Engineer: The target is a type II toxin-antitoxin RelE/ParE family toxin from Streptomyces: MTMRIAYTPAADAELRGLTPERRKEFDRDMAVLARAPYGCGSSPVRGERDRRDATVANIAFITYLVSEAVLTVTVVKAVRLP

The starting antibody Fv, numbered sequentially along each chain, is: VH: QVQLQESGPGLVAPSQSLSITCTVSGFSLTSSRVNWVRQPPGKGLEWLGMINSDGYTAYNSALKSRLSISKDNSKSQVFLKMNSLHTDDTARYYCARFFSVGKNYWGQGTTLTVSS VL: DIVLTQSPASLSASVGETVTITCRASGNIENVLAWYQQKQGKSPQLLVYSADYLADGVPSRFSGSGSGTQYSLKINSLQPEDFGSYYCQHDLYDISTFGGGTKLEIK

Predicted complex (target, then binder):
Amino acid sequence: MTMRIAYTPAADAELRGLTPERRKEFDRDMAVLARAPYGCGSSPVRGERDRRDATVANIAFITYLVSEAVLTVTVVKAVRLP
Amino acid sequence: QVQLQESGPGLVAPSQSLSITCTVSGFSLTSSRVNWVRQPPGKGLEWLGMINSDGYTAYNSALKSRLSISKDNSKSQVFLKMNSLHTDDTARYYCARFFSVGKNYWGQGTTLTVSS
Amino acid sequence: DIVLTQSPASLSASVGETVTITCRASGNIENVLAWYQQKQGKSPQLLVYSADYLADGVPSRFSGSGSGTQYSLKINSLQPEDFGSYYCQHDLYDISTFGGGTKLEIK
Repeated sequence: MTMRIAYTPAADAELRGLTPERRKEFDRDMAVLARAPYGCGSSPVRGERDRRDATVANIAFITYLVSEAVLTVTVVKAVRLP
Repeated sequence: QVQLQESGPGLVAPSQSLSITCTVSGFSLTSSRVNWVRQPPGKGLEWLGMINSDGYTAYNSALKSRLSISKDNSKSQVFLKMNSLHTDDTARYYCARFFSVGKNYWGQGTTLTVSS
Repeated sequence: DIVLTQSPASLSASVGETVTITCRASGNIENVLAWYQQKQGKSPQLLVYSADYLADGVPSRFSGSGSGTQYSLKINSLQPEDFGSYYCQHDLYDISTFGGGTKLEIK
């Protein structure tokens, strides 16, 4: 089941630093993550099943929350990789 | 660019221990998982284990008693150790960064021969 | 404890044919399945990820499909450079496993 993707203002601000080309690649891989938010090489943060870290397309390291109740993946932190 | 490179002893006697180092560049071990995979000559790929960004490890259950994976984040190195080697442990050993989202990266592998 | 069973173990086919390789999982792997091609003496190369997404640079004659426990890799119009070994892989949660492999030979 594919989840919606939402970004906090802090995550949005960091991701605005991407070039249009790299943002397109990032968005493509986020869509894949939203299909399987507990897979795709992601890891739980401090044992919390629904708070996860992942590296997306070698473009950004993200922390995101999975809410099955509202079918939403919320990116709460992003750090662009060099 | 992302790179992984394995280095190991090449030839080891049975009952001894293996130590292989994976040196990475182009990414941080504090934000990525690294996997170990081996392939015996003429045979398939076998996942050995992994180390997460926070240092958590998981292993192939059939080999778990003989394996240890560790890392040094500051040196960008991941270590695979395997005890009590058998001739069946002869294989090419890879470190890899699996990214079923987007890209994944493999080292070139290093060959281990276990022979008396 | 997820086991991936690939079939066939080996396959002979002619250039221009279409072939299908299957991978069956012992439990639901939620489309977290990849396909690799490996030429002798080389590292595996990613073909398909997340069941049906084509990796960058992979020719469109390759396609993946499936869901749940049943997955396939299809190669249309087989070319000489397509023979080698093929592996499926799952990477769900913290555990990864590979299928047993399929050796694809020309003829």

The structures and binding outcomes here are all computed, not measured.

Evaluate heavy G26N with heavy F99Y. Gly26 has no steady contact, and Phe99 rests against target Thr55.

Analyst: Predicted affinity shows no discernible change, so neither is kept. Heavy Asn26 makes no lasting contact either, and Tyr99 seems merely to trade target Thr55 for Cys40.

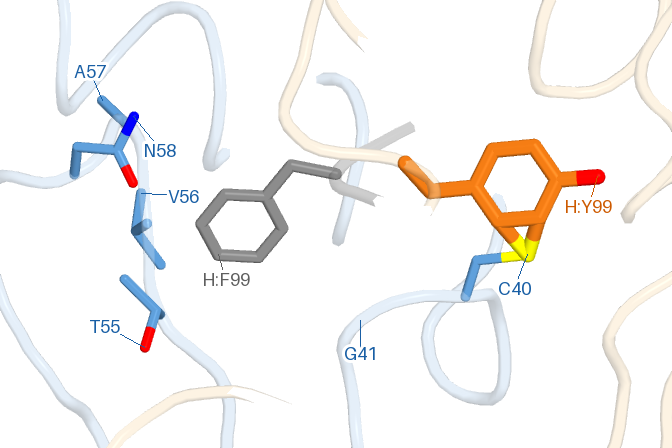
Heavy F99Y near target Cys40 and Thr55, with the old side chain gray, the new one orange and target residues blue. Each close-up shows one of several predicted models, with close polar atoms joined by dashes; the text counts only contacts that most of the models share.

Engineer: What happens with light S50R and Y93F? Ser50 grazes target Val32 and Arg35, while Tyr93 lies against Tyr38.

Analyst: Predicted binding weakens, and both are dropped. No reliable complex emerges. An arginine beside target Arg35 could be repelled, but either edit may be responsible.

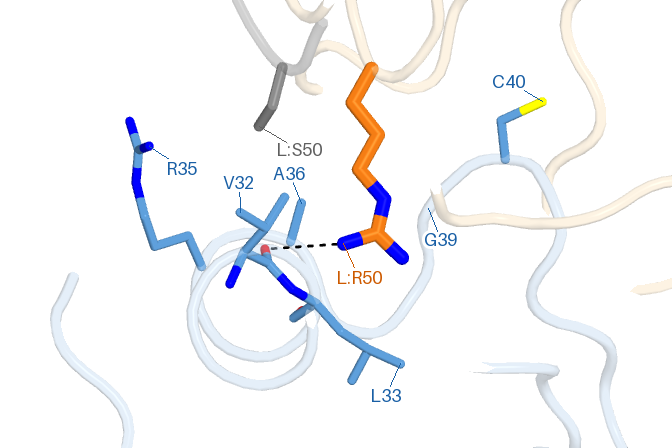
Light S50R near target Val32 and Arg35.

Engineer: If we add heavy S31R, which way does binding move? Ser31 touches target Phe61 and hydrogen-bonds to Thr55 through its backbone.

Analyst: Upward, by prediction, making this the working design. Heavy Arg31 keeps both contacts and reaches target Leu81, so its long stem probably covers more hydrophobic surface. Light Asp94 also gains a salt bridge to target Arg52.

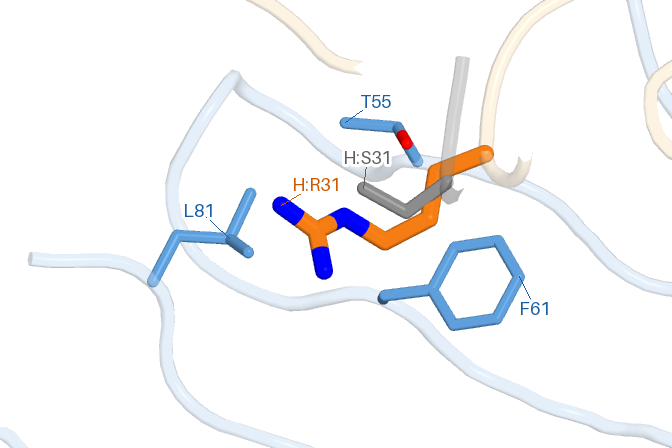
Heavy S31R with target Thr55, Phe61 and Leu81.

Engineer: How do heavy T30F and light D91L affect recognition? Thr30 brushes target Phe61, and Asp91 shares a backbone hydrogen bond with Cys40.

Analyst: Predicted recognition suffers badly, so we keep neither. Without a trustworthy pose, the contacts can't show which hydrophobic replacement is at fault.

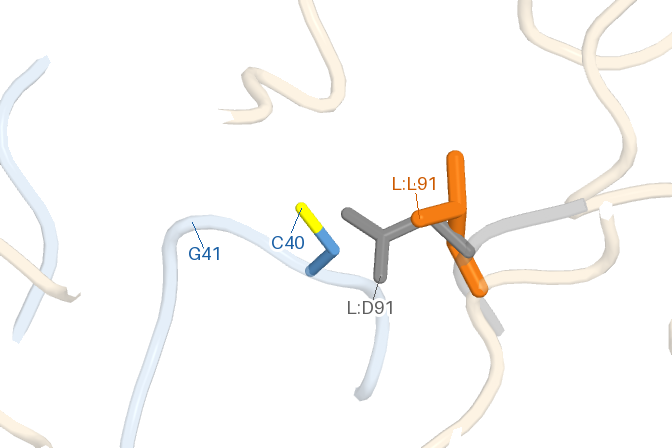
Light D91L near target Cys40 and Gly41.

Engineer: Are heavy R33Q and F99S a gain or a loss? Arg33 touches target Gly41 and bonds to Ser42's backbone, close to Arg52. Phe99 now has no stable contact.

Analyst: A predicted gain, and both stay. Heavy Gln33 bonds to target Gly41's backbone, and Ser99 meets Thr55. Heavy Asn52, Ser53 and Tyr56 add contacts too. Removing a positive charge near target Arg52 plausibly helps, as might shedding the ring.

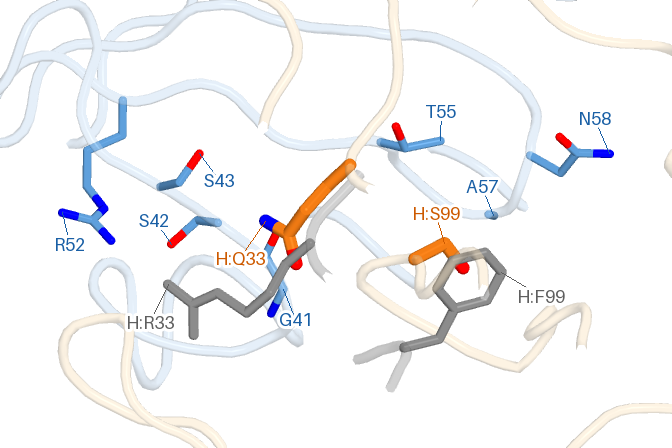
Heavy R33Q and F99S with target Gly41, Arg52 and Thr55.

Engineer: Evaluate heavy Y56S with S99W. Tyr56 covers target Pro44 and Gly47, and Ser99 touches Thr55.

Analyst: Predicted affinity decreases, so both go. Heavy Trp99 reaches target Asp29, Leu33, Cys40 and Thr55, but Ser56 loses its hold, and heavy Asn52 and Ser53 lose hydrogen bonds. The extra packing apparently can't repay those losses.

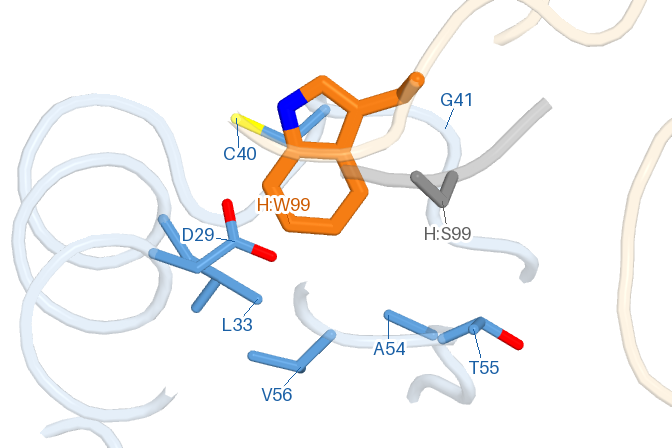
Heavy S99W with target Asp29, Leu33, Cys40 and Thr55.

Engineer: What happens with light Y93D alone? Tyr93 packs against target Tyr38, and their backbones hydrogen-bond.

Analyst: Predicted binding is roughly unchanged, so tyrosine stays. Light Asp93 retains that bond, adds a backbone bond to target Arg52 and forms a salt bridge with Arg49, perhaps just offsetting the lost ring packing.

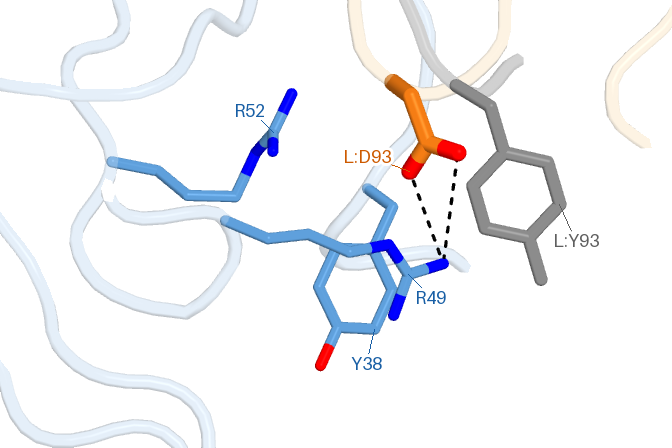
Light Y93D with target Tyr38, Arg49 and Arg52.

Engineer: Which way would heavy V101K and light V32Y move binding? Val101 touches target Asp29 and Ala57; light Val32 touches target Gly39 and Cys40.

Analyst: Probably nowhere in the prediction, and the pair is set aside. Light Tyr32 spreads over target Ala36, Tyr38 and Gly39, bonding to Tyr38's backbone. Heavy Lys101 shifts to target Val32 without pairing with Asp29. The effects may cancel.

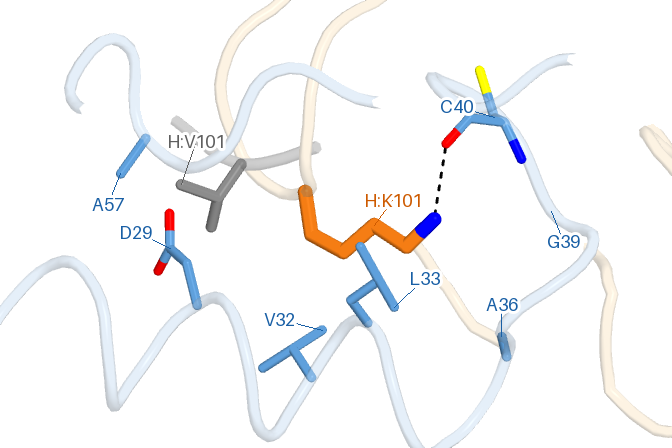
Heavy V101K near target Asp29, Val32 and Ala57.

Engineer: How does recognition respond to light V32Y with heavy S32Y instead? That valine still meets target Gly39 and Cys40, while the serine only skims Thr55 and Phe61.

Analyst: Predicted recognition improves, and both carry forward. Light Tyr32 makes the same contacts as before, while heavy Tyr32 packs against target Thr55 and hydrogen-bonds to Asn58. Each tyrosine seems to supply both a broad surface and a polar anchor.

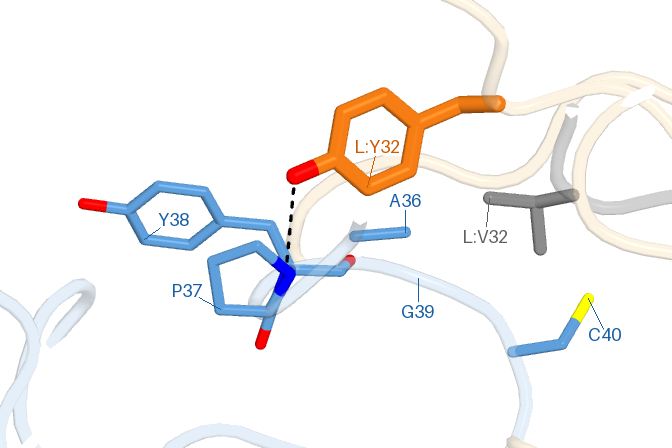
Light V32Y with target Ala36, Tyr38 and Gly39.

Engineer: Is light Y93D a gain or a loss in this setting? Tyr93 now packs against target Tyr38 and Arg49, with backbone bonds to Tyr38 and Arg52.

Analyst: A large predicted loss, so it isn't kept. Light Asp93 pairs with target Arg49 but loses the Tyr38 packing and the Arg52 bond. Heavy Ser53 and Tyr56 also lose contacts. The ring may have more to contribute here than it did earlier.

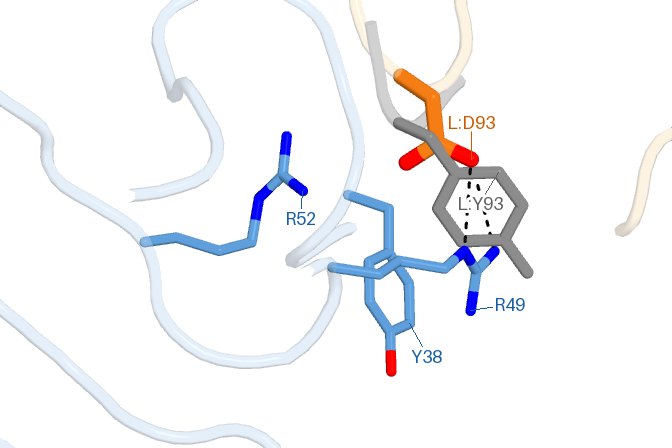
Light Y93D beside target Tyr38, Arg49 and Arg52.

Engineer: Evaluate light Y93D together with light L92D and heavy S100T. Tyr93 has those same contacts, Leu92 touches target Tyr38, and Ser100 meets Gly41 and bonds to Cys40's backbone.

Analyst: Predicted affinity increases, and all three join the working design. Light Asp92 pairs with target Arg49, while Asp93 pairs with Arg52 and keeps both backbone bonds. Heavy Thr100 retains serine's contacts. Two acids may suit two arginines better than one does, though the threonine could contribute.

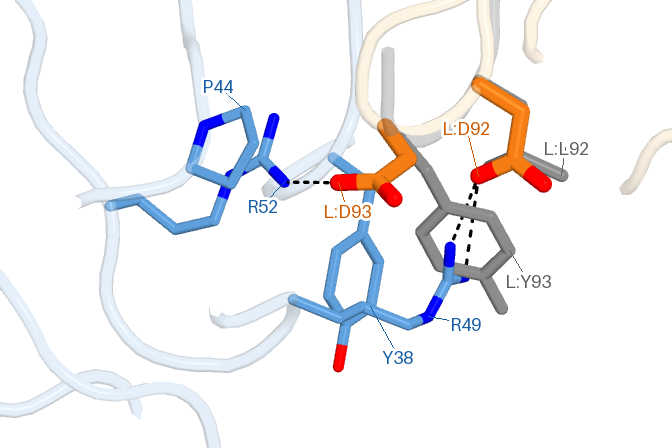
Light L92D and Y93D with target Tyr38, Arg49 and Arg52.

Engineer: What happens with heavy S53T and light Y49H? Ser53 touches target Phe61, and the framework residue Tyr49 rests on target Val32.

Analyst: Predicted binding gets weaker, so both are discarded. Heavy Thr53 keeps its contact, but light His49 hardly reaches the valine. A smaller, more polar ring probably covers that hydrophobic spot less well.

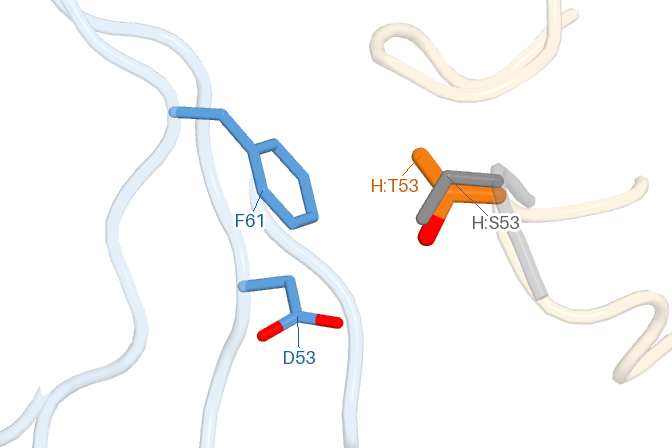
Heavy S53T near target Asp53 and Phe61.

Engineer: Where would heavy Q33E, heavy Y56S and light Y32G take binding? Gln33 engages target Gly41 and Ser42, Tyr56 covers Pro44, Arg46 and Gly47, and light Tyr32 covers target Ala36, Tyr38 and Gly39.

Analyst: Sharply downward in the prediction; none is kept. No dependable pose forms. Two packing rings vanish, and glutamate can't donate hydrogen bonds as glutamine can, so several causes are plausible.

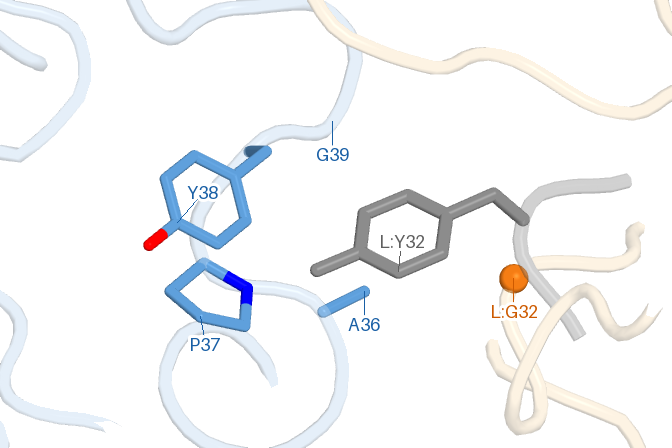
Light Y32G near target Ala36, Tyr38 and Gly39.

Engineer: How do light D91M and D93Y affect recognition? Asp91 touches target Gly39 and bonds to Cys40's backbone. Asp93 bonds to Tyr38's backbone, lies against Arg49 and pairs with Arg52.

Analyst: Predicted recognition suffers, so the aspartates remain. Light Met91 packs but loses the hydrogen bond. Light Tyr93 reaches target Pro44 and Gly47, yet the salt bridges to Arg52 and, from light Asp92, to Arg49 disappear. The acids seem to work as a group.

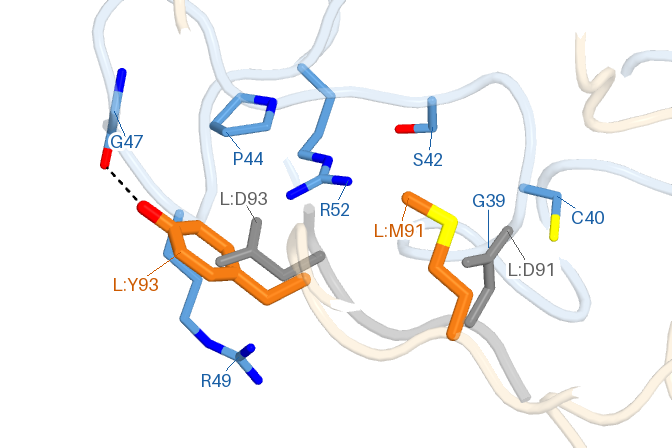
Light D91M and D93Y with target Cys40, Pro44, Arg49 and Arg52.

Engineer: Are heavy F98Y and light A55M a gain or a loss? Phe98 touches target Cys40, and Ala55 has no lasting contact.

Analyst: A predicted gain, and both are adopted. Heavy Tyr98 still touches target Cys40, and light Met55 stays out of contact, so the cause is unclear. It may be indirect: heavy Arg31, Tyr32 and Gln33 gain contacts, while heavy Thr100 leaves target Cys40 and Gly41.

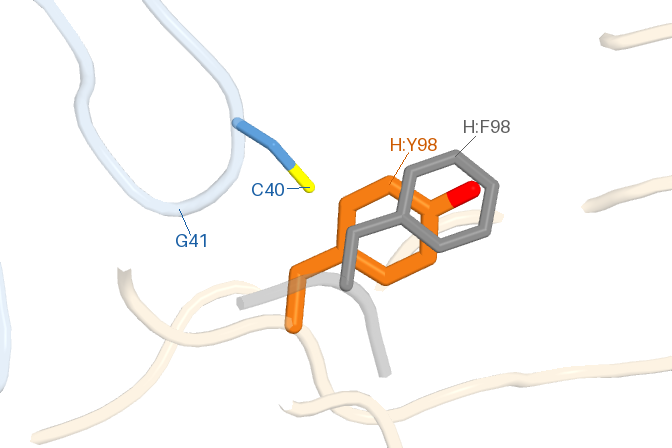
Heavy F98Y with target Cys40 and Gly41.

Engineer: Evaluate heavy T30V with light D56H and D94Y. Thr30 grazes target Phe61, Asp56 forms a salt bridge with Arg28, and Asp94 touches Pro44.

Analyst: Predicted affinity decreases, and we keep none. Heavy Val30 and light Tyr94 touch what their predecessors did, but light His56 loses target Arg28. That broken salt bridge is a likely cost, although heavy-chain contacts shift too.

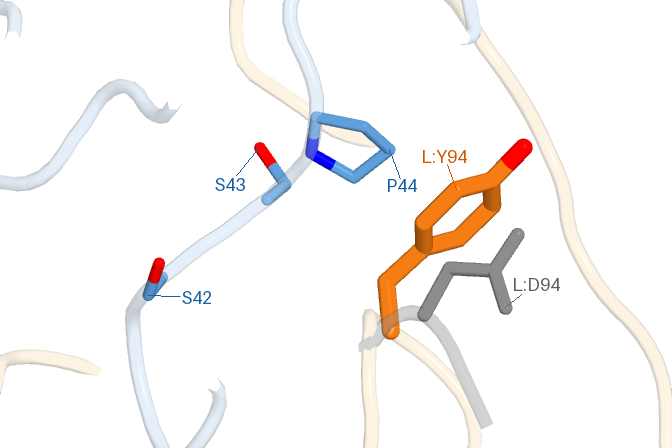
Light D94Y near target Ser43 and Pro44.

Engineer: What happens with heavy R31S, Q33R and V101A? Arg31 covers target Phe61, Val79 and Leu81, Gln33 bonds to the Gly41 and Ser42 backbones, and Val101 touches target Asp29 and Val32.

Analyst: Predicted binding gets much weaker, so all are rejected. Heavy Ser31 keeps only its backbone bond to target Thr55, heavy Arg33 loses target Gly41, and Ala101 retains valine's partners. The two reversions probably matter most, consistent with the earlier gains.

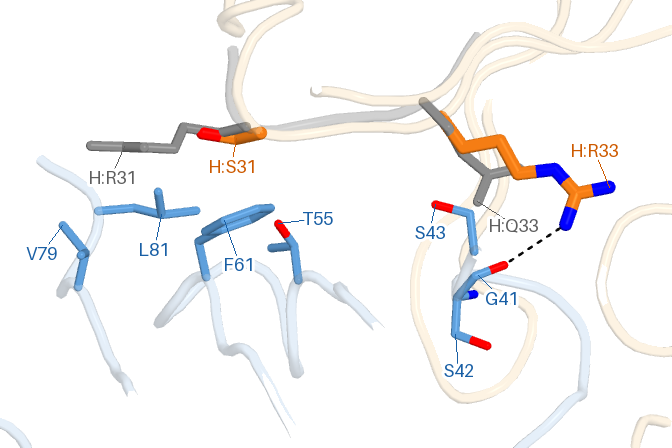
Heavy R31S and Q33R with target Gly41, Phe61, Val79 and Leu81.

Engineer: Which design comes out best overall?

Analyst: The one completed by heavy F98Y and light A55M, predicted to bind far better than the start, with a confidently modelled interface: VH: QVQLQESGPGLVAPSQSLSITCTVSGFSLTRYQVNWVRQPPGKGLEWLGMINSDGYTAYNSALKSRLSISKDNSKSQVFLKMNSLHTDDTARYYCARYSTVGKNYWGQGTTLTVSS VL: DIVLTQSPASLSASVGETVTITCRASGNIENYLAWYQQKQGKSPQLLVYSADYLMDGVPSRFSGSGSGTQYSLKINSLQPEDFGSYYCQHDDDDISTFGGGTKLEIK

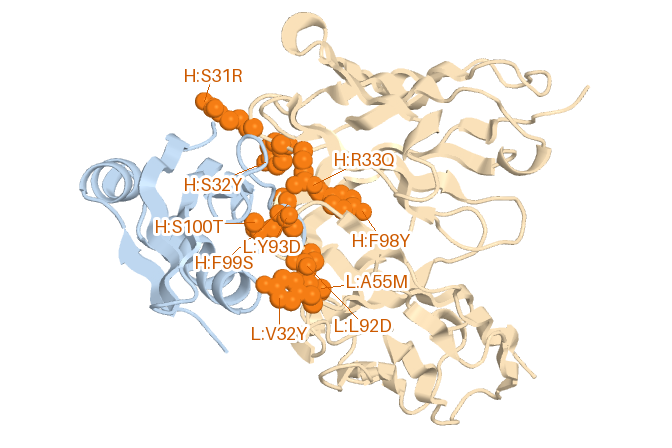
The final complex, with the target pale blue, the binder pale orange and side chains that differ from the start as orange spheres.

Engineer: What does this target want from a binder?

Analyst: The predictions favor a long side chain at heavy 31, where arginine spans target Phe61, Val79 and Leu81; this is the only gain traced to a single edit. They favor neutral glutamine at heavy 33 for the target's Gly41 and Ser42 backbone, accompanied by a small residue at heavy 99.

Tyrosines provide much of the modelled packing: heavy 32 on target Thr55, heavy 56 around target Pro44, light 32 around target Tyr38 and light 49 on target Val32. Aspartates answer the target's arginines, with light 92 and 93 together facing Arg49 and Arg52, light 52 facing Arg35 and light 56 facing Arg28.

The predictions argue against shrinking those rings, making light 93 acidic on its own, replacing light Asp91 with a hydrophobic residue, or putting positive charge beside the target's arginines. Most of those warnings come from combined edits, so the blame on any one position remains tentative.